Redesigning a nanobody against an archaeal OB-fold protein, one mutant at a time

The site considered here poses a mixed chemical problem. It lies largely on the strands of a small, barrel-like fold, where greasy side chains sit beside acidic and basic ones, and where strand backbone offers hydrogen-bonding groups. A binder must cover the greasy patches, avoid burying charge without a partner, and meet some of that exposed backbone, all with a few loops.

The target is the single-stranded DNA binding protein Ssb-like OB fold domain-containing protein from Candidatus Bathyarchaeota archaeon. Proteins with this fold commonly bind single-stranded DNA. Nobody has measured how tightly any of these designs binds: the structures and the outcomes alike are computed predictions.

Target sequence: MPTPQPLEQERYQKKQQIDNLRFGMKGIDVKAKIVEVPPIKPGITRWGTECYVSNAMIADETGSIRLSLWNKQIDKVRVGDEVELTNCSVSRFAGQPQLRLRRKSTMSVINHLQREAS

The binder is a nanobody, a single antibody domain that reaches its target mainly through three loops, CDR1 to CDR3.

Starting nanobody: QVQLQESGGGLVQAGGSLTLSCAVSGLTSDSVVIGWFRQAPGKEREFVAAIIWNIGLTYYTDSVKGRFTISRDNAKNTVFLQMNSLKPEDTAVYYCAADVNLRSGAFSNEGLYDYWGQGTQVTVSS

A model of the two together, with the target as the first chain:
């Protein structure tokens, strides 16, 4: 029987704690709360399309990490929301680790800290 | 500039309880982490607990889970550490600290915290 343990290891590693995230990691799942959503920065992609980015901060019980949110993703979250992220990767930006949503990633808001604003 | 002042330390019997306070002044944002660390004689300072001020999210080192509770009172700009079921190994100087730049990293990493209080002694007798 081959060693099918990668799937079992993925199950045991499905939830990654933020303090274990390292540059280059891929296919990671994180459950965390939104700590900060800075004002959006408008821009143009290398393909000439408009984009908007916010480098949010998220935290779990071990630490915090920046999360790049793009375009409509920014509107899906508020400070205090609990989110579940799947299939993320860790990159480096400005000397700091940063969590990125990839094409196959998901982001779900699973709890709001307060009811919908105004 | 941010200032932190601990209070509430003292001598307590094993099994007893004590509440520490950390008065925080000079914050310009509520996106900050307040942490408690402790240092026993002859030992390295170690992480105890942290709270993210604006959302109330809390974290604990394993040895204090279920016995210690960190909380905040926004009206008084104060963070509390409620310590129950105290043990002699909890004897230490307790420090509060603030990460006002909200850096990526582990809450247990002392290097993330910009400001530190003077410390308050907790002594747990057996």
């Amino acid at each position: 029987m081959p060693t099918p343990q990668p799937l079992e290891q993925e199950r045991y590693q499905k939830k990654q704690q933020i303090d274990n995230l390292r540059f280059g990691m891929k296919g990671i799942d994180v459950k965390a709360k939104i700590v900060e959503v800075p004002p959006i920065k408008p821009g143009i992609t290398r393909w000439g399309t408009e984009c908007y980015v916010s480098n949010a901060m998220i935290a779990d019980e071990t630490g915090s990490i920046r999360l790049s949110l793009w375009n409509k993703q920014i509107d899906k979250v508020r400070v205090g929301d609990e989110v579940e992220l799947t299939n993320c990767s860790v990159s480096r930006f400005a000397g700091q680790p940063q969590l990125r949503l990839r094409r196959k990633s998901t982001m779900s808001v699973i709890n709001h800290l307060q009811r919908e604003a105004s | 500039q941010v200032q932190l002042q601990e209070s509430g330390g003292g001598l307590v019997q094993a099994g007893g309880s004590l509440t520490l306070s950390c008065a925080v002044s000079g914050l310009t944002s509520d996106s900050v982490v307040i942490g408690w660390f402790r240092q026993a004689p002859g030992k390295e300072r170690e992480f105890v607990a942290a709270i993210i001020w604006n959302i109330g999210l809390t974290y604990y080192t394993d040895s204090v889970k279920g016995r210690f509770t960190i909380s905040r009172d926004n009206a008084k700009n104060t963070v509390f550490l409620q310590m129950n079921s105290l043990k002699p190994e909890d004897t230490a100087v307790y420090y509060c600290a603030a990460d006002v730049n909200l850096r990526s990293g582990a809450f247990s990493n002392e290097g993330l915290y910009d400001y530190w209080g003077q410390g308050t002694q907790v002594t747990v007798s057996s």

Residues are numbered sequentially along each chain shown. In the starting model, CDR2 lay over the target's Val35, Ala59 and Asp60, using the binder's Ile52, Asn54, Ile55, Leu57 and Tyr59. CDR3 covered the target's Met57 and the stretch from Glu61 to Arg66, using Leu102 to Phe107. Each mutant below was built from the best design so far and replaced it only if predicted to be better.

The first mutant carried F107L, in CDR3. It was predicted to bind far more weakly than the starting design. Phe107 had packed on the target's Glu61, Thr62 and Gly63, and its backbone had paired with that of Thr62. With Leu there, the model found no dependable pose. Leu is greasy too, though it lacks the aromatic ring, and the contacts alone do not explain so large a loss.

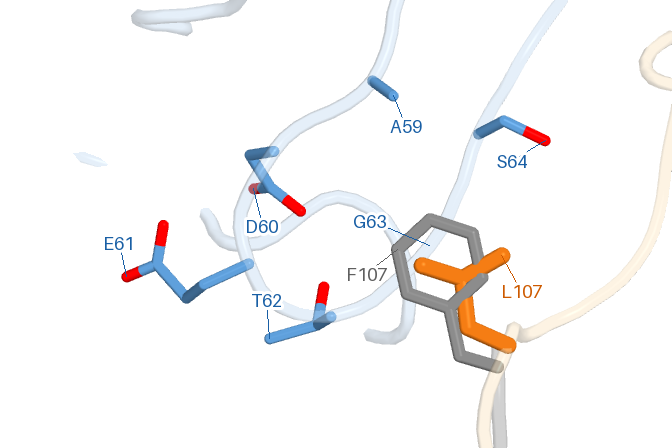
F107L laid onto the earlier design's pose, with the old side chain gray, the new one orange and the target's residues, including Glu61, Thr62 and Gly63, blue. Here and below, any dashes link polar atoms that lie close in one sampled model; the discussion ignores those that don't recur across predictions.

The next mutant joined two CDR2 mutations, I52K + Y59K. Predicted binding was much reduced. Ile52 had packed on the target's Val35, while Tyr59 had packed on Asp60 and Glu61 and hydrogen-bonded through its side chain to the backbone of Asp60. Neither Lys could be placed with confidence. A charged Lys probably suits greasy Val35 poorly, but the two mutations were not separated.

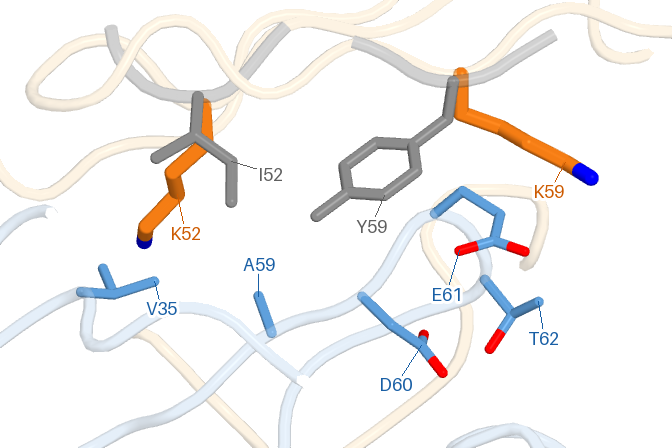
I52K + Y59K near the target's Val35, Asp60 and Glu61.

Then came S104N + G105L, neighbors in CDR3. The pair was predicted to destabilize the complex severely. Ser104 had packed on the target's Ile65 and Pro97, with a side-chain hydrogen bond to the backbone of Arg66; Gly105 had paired backbone to backbone with Ser64. The mutant gave no reliable view of either new residue. Bulky Leu in place of Gly may have crowded the loop, though Asn could share the blame.

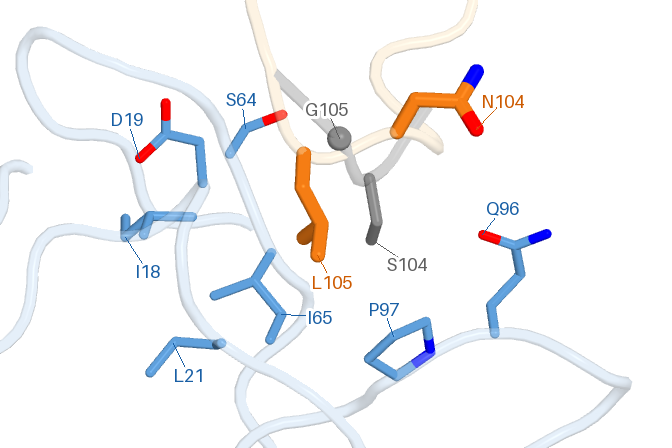
S104N + G105L near the target's Ser64, Ile65 and Pro97.

Y59F + F107L followed, pairing a CDR2 mutation with one already seen in CDR3. By the model, this mutant was far less likely to bind. Phe59 keeps the ring of Tyr but has no hydroxyl, so it cannot make the side-chain hydrogen bond to the backbone of Asp60. Since F107L was heavily unfavorable alone, this result says little about Y59F itself.

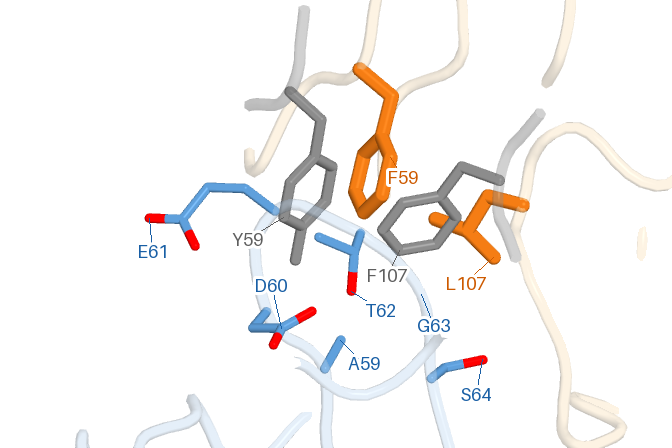
Y59F + F107L near the target's Asp60, Glu61 and Thr62.

The next mutant carried I52P, in CDR2. Predicted binding was much weaker than for the best design so far, still the starting one. Ile52 had been a greasy contact for the target's Val35, and the model lost any settled position for its replacement. Pro is also nonpolar but is smaller and more rigid, so it may have both filled less space and disturbed the loop.

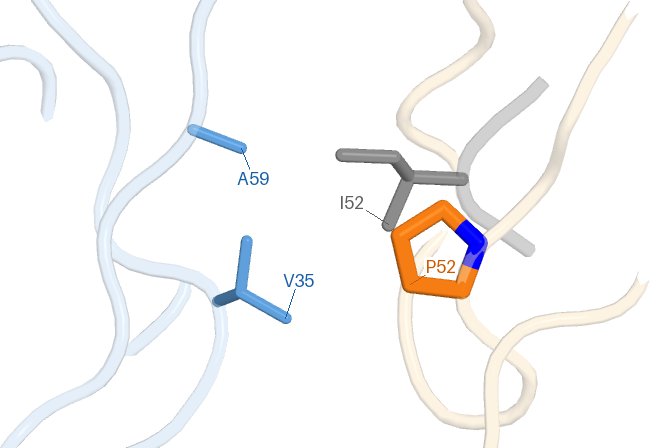
I52P near the target's Val35 and Ala59.

S104V was tried next, in CDR3. Predicted binding was essentially unchanged, so the starting design stayed in place. Val104 kept the packing on the target's Ile65 and Pro97 but gave up the side-chain hydrogen bond to the backbone of Arg66, which Val cannot make. Nearby, the binder's Leu57 gained packing on Asp60. Val's greasy surface may have made up for the lost polar contact.

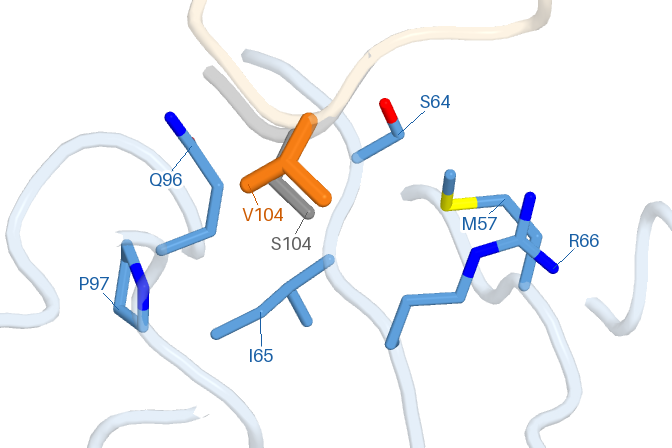
S104V near the target's Ile65, Arg66 and Pro97.

The following mutant carried Y59E, in CDR2. It was predicted to destabilize the complex by a wide margin. Tyr59 sat against the target's Asp60 and Glu61, both acidic. Glu brings a third negative charge to that spot, and repulsion is a likely reason that no stable arrangement emerged.

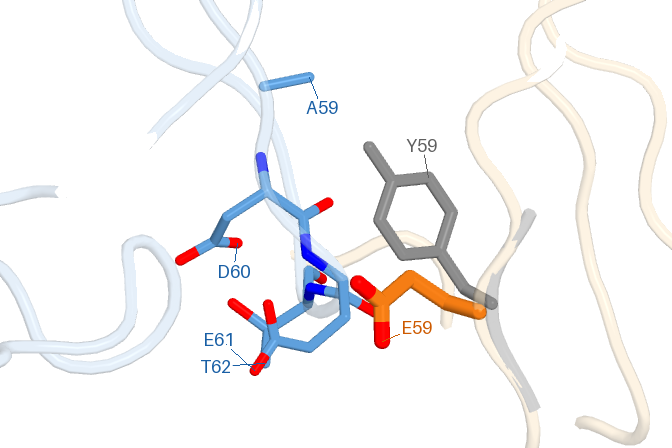
Y59E laid onto the earlier design's pose, near the target's Asp60 and Glu61.

F107I came next, in CDR3. The model rated it far less likely to bind. As with F107L, the packing on the target's Glu61, Thr62 and Gly63 and the backbone pairing with Thr62 could no longer be seen with any certainty. Ile is greasy but not aromatic; two such replacements had now failed, without contacts that show why.

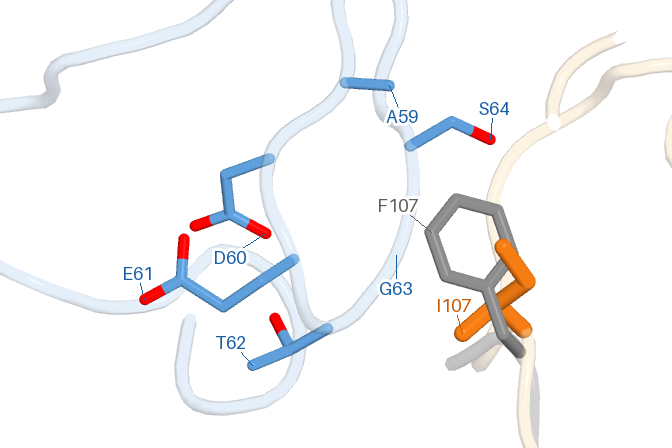
F107I laid onto the earlier design's pose, near the target's Glu61, Thr62 and Gly63.

Another mutant combined Y59F in CDR2 with S104E in CDR3. Predicted binding was reduced, though not as drastically as in most of the mutants above. Phe59 gives up the Tyr hydroxyl near the target's Asp60, and Glu104 puts a charge beside greasy Ile65 and Pro97. Either change could hurt; without a trustworthy pose, their shares cannot be told apart.

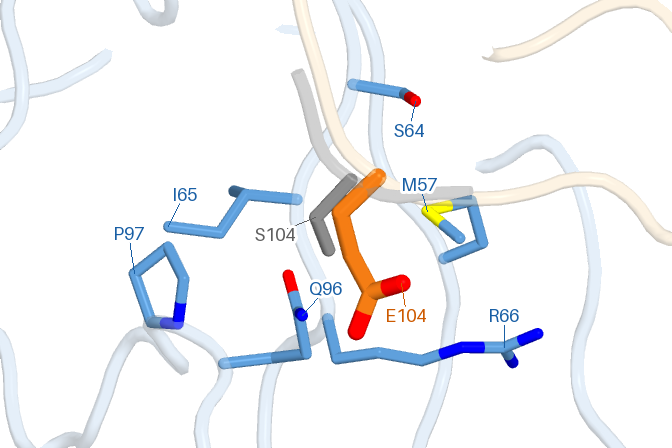
S104E, from the mutant Y59F + S104E, near the target's Ile65, Arg66 and Pro97.

I55E + G105T was next, one mutation in CDR2 and one in CDR3. The complex was predicted to be strongly destabilized. Ile55 had packed on the target's Val35 and Leu113, and Gly105 had shared its backbone hydrogen bond with Ser64. Neither contact could be confirmed in the mutant. A charged Glu against two greasy residues is a plausible cause, but G105T may have contributed.

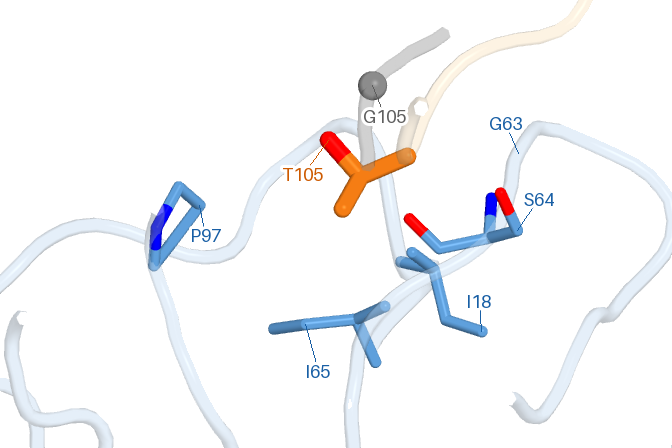
G105T, from the mutant I55E + G105T, laid onto the earlier design's pose near the target's Ser64 and Ile65.

The next mutant carried L102K + G105N, both in CDR3. It was predicted to bind much more weakly. Leu102 had packed on the target's Met57, a greasy partner that offers nothing to offset the charge of Lys. Gly105 was replaced at the same time, and the model settled on no clear position for either residue, so the cause stays shared.

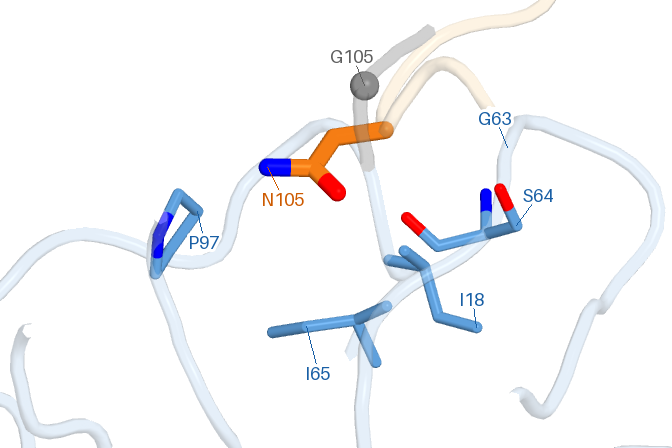
G105N, from the mutant L102K + G105N, laid onto the earlier design's pose near the target's Ser64 and Ile65.

I55D then tested CDR2 alone. Predicted binding was again far weaker. Ile55's greasy contacts with the target's Val35 and Leu113 gave way to an acidic side chain whose placement was unclear. Asp is smaller than Ile as well as charged, and it probably loses more by leaving water than it can recover here.

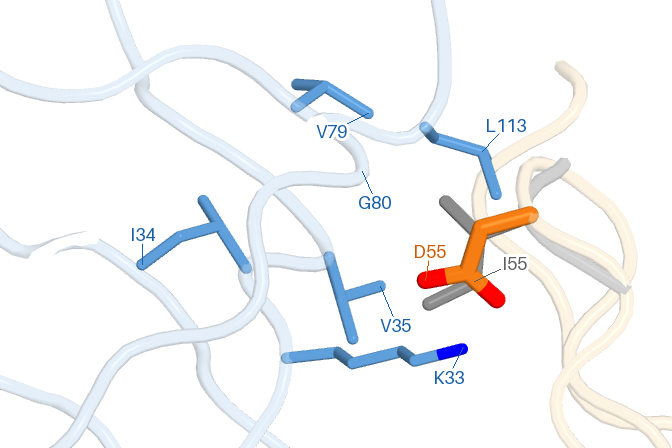
I55D laid onto the earlier design's pose, near the target's Val35 and Leu113.

S104N + G105T returned to the neighboring pair in CDR3. This mutant was predicted to bind more weakly, a plain loss but a smaller one than with S104N + G105L. Thr is smaller than Leu, which may explain the milder penalty. Still, neither the Ser104 contacts with the target's Ile65, Arg66 and Pro97 nor the Gly105 pairing with Ser64 could be relied on.

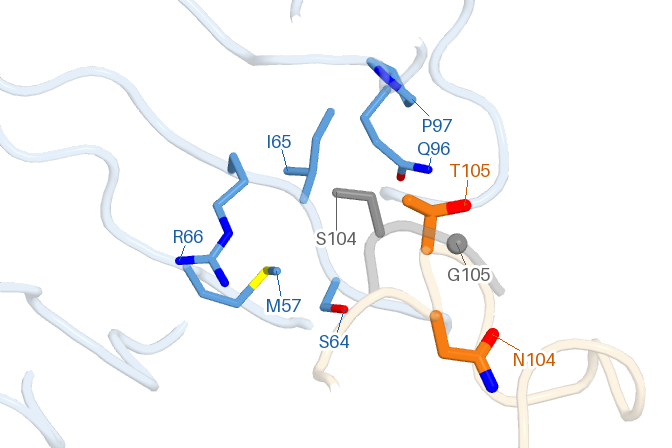
S104N + G105T laid onto the earlier design's pose, near the target's Ser64, Ile65 and Pro97.

The next mutant carried L102M + F107P, both in CDR3. Predicted binding was improved, and this became the best design so far. Met102 packed on the target's Val35 as well as Met57, and its backbone hydrogen-bonded to Arg66. Pro107 kept only light contact with Thr62 and Gly63 and lost the backbone pairing with Thr62. Elsewhere, Leu57 exchanged packing on Lys33 for packing on Asp60, Tyr59 gained Thr62, and Arg103 lost its backbone hydrogen bond to Ser64. Met's long, flexible, greasy side chain may have helped, but the two mutations were never tested apart.

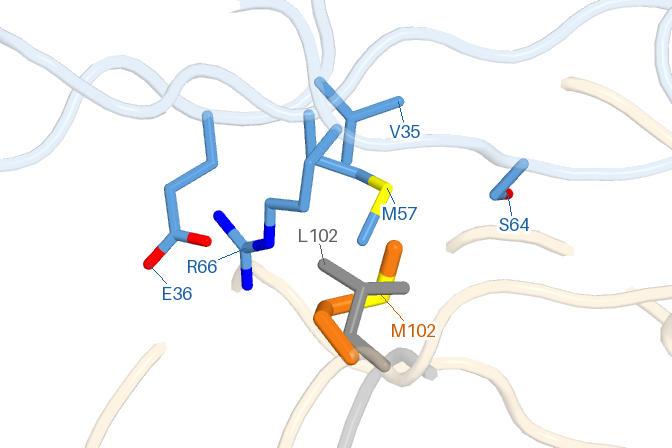
L102M, from the mutant L102M + F107P, near the target's Val35, Met57 and Arg66.

S104E was then tried alone in this new background. It was predicted to destabilize the complex greatly. Ser104 now had only light contact with the target, including Ile65, Arg66 and Pro97. Glu104 found no dependable place there, perhaps because its charge sits badly beside Ile65 and Pro97, even with the basic Arg66 close by.

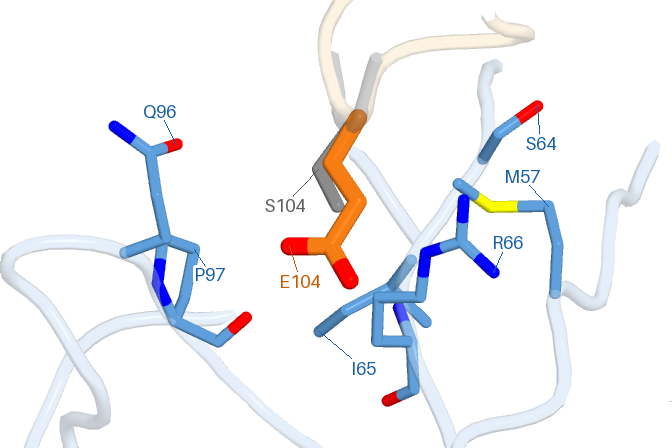
S104E laid onto the earlier design's pose, near the target's Ile65, Arg66 and Pro97.

N101R + S104Y followed, again in CDR3. The mutant was predicted to bind more tightly and became the best design so far. Tyr104 packed on the target's Ile18, Ile65 and Pro97. Its side chain hydrogen-bonded to the backbone of Ile18, Asp19 and Leu21, it also hydrogen-bonded to Arg22, and its own backbone reached Gln96. Asn101 had only grazed Arg66; Arg101 hydrogen-bonded to it through its backbone. Arg103 regained its backbone bond to Ser64, while Met102 lost its own to Arg66. Tyr's large, partly polar ring plausibly suits this mixed surface, though N101R came along with it.

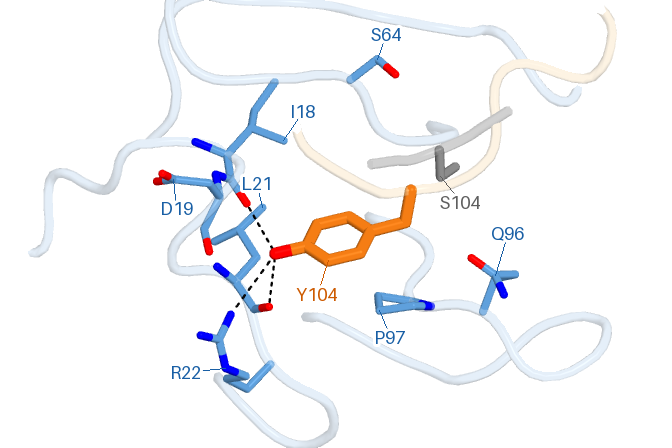
S104Y, from the mutant N101R + S104Y, near the target's Ile18, Leu21, Arg22 and Pro97.

The next mutant carried D99E, in CDR3. It was predicted to stabilize the complex further, and it was carried forward. Yet neither Asp99 nor Glu99 held a steady contact with the target, and Tyr104 lost its hydrogen bonds to the backbone of Ile18 and Asp19. The charge is the same and the side chain only slightly longer. The contacts do not explain the gain.

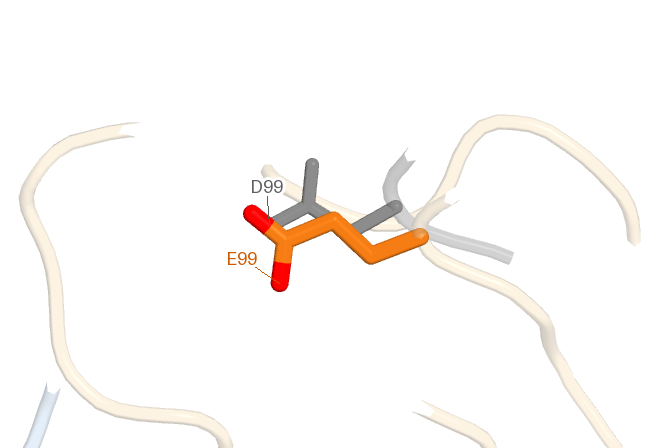
D99E in the binder, with no target residue close enough to be drawn.

Y59H was tested on this design, in CDR2. By the model, it was far less likely to bind, and the D99E design remained in place. Tyr59 had packed on the target's Asp60, Glu61 and Thr62 and hydrogen-bonded to the backbone of Asp60. His is also a polar ring, but a smaller one, which may be why it could not take over these contacts convincingly.

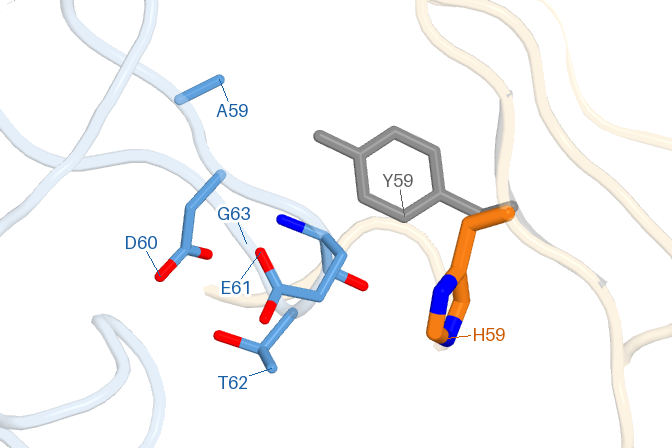
Y59H laid onto the earlier design's pose, near the target's Asp60, Glu61 and Thr62.

The best design overall was therefore the one completed by D99E, carrying D99E + N101R + L102M + S104Y + F107P. Its predicted binding was far stronger than that of the starting design, and its modelled interface was a confident one.

Final nanobody: QVQLQESGGGLVQAGGSLTLSCAVSGLTSDSVVIGWFRQAPGKEREFVAAIIWNIGLTYYTDSVKGRFTISRDNAKNTVFLQMNSLKPEDTAVYYCAAEVRMRYGAPSNEGLYDYWGQGTQVTVSS

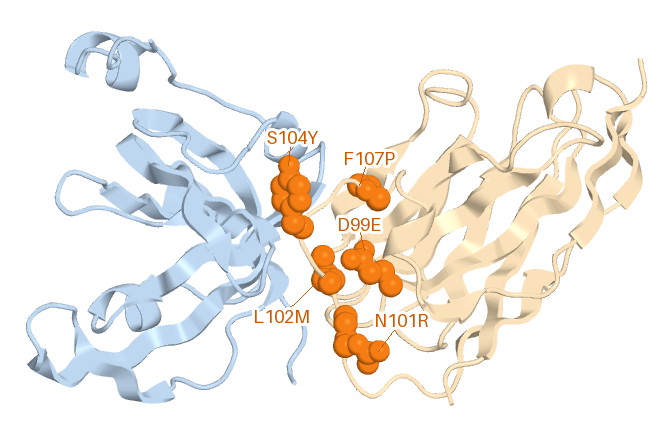
The whole final complex, with the target pale blue, the binder pale orange and the side chains that differ from the start as orange spheres.

Taken together, the predictions favor a binder that gives this target a greasy CDR2 ending in an aromatic residue. Ile52 and Ile55 cover Val35, and Leu57 covers Ala59 and Asp60. Pro at 52 and Asp at 55 were each heavily penalized alone, so the advice is to keep both positions greasy and to avoid acid at 55. Position 59 favors Tyr, which packs along Asp60, Glu61 and Thr62 and hydrogen-bonds to the backbone of Asp60. Glu and His failed there alone; Phe and Lys failed only in company, so the case against them is weaker.

In CDR3, position 102 appears to want a flexible, greasy side chain such as Met, against Val35 and Met57. Position 104 has room for a large aromatic with a polar group: Tyr reaches Leu21, Arg22, Ile65, Gln96 and Pro97. Val was merely tolerated there, and Glu is best avoided. Gly105, paired with the backbone of Ser64, is safest left alone, although every replacement was tested alongside another mutation. At 107, Leu and Ile failed while Pro succeeded beside L102M, so greasiness alone is no guide. The gain from D99E is a reminder that a residue without target contacts can still shift a prediction, for reasons the modelled interface does not show.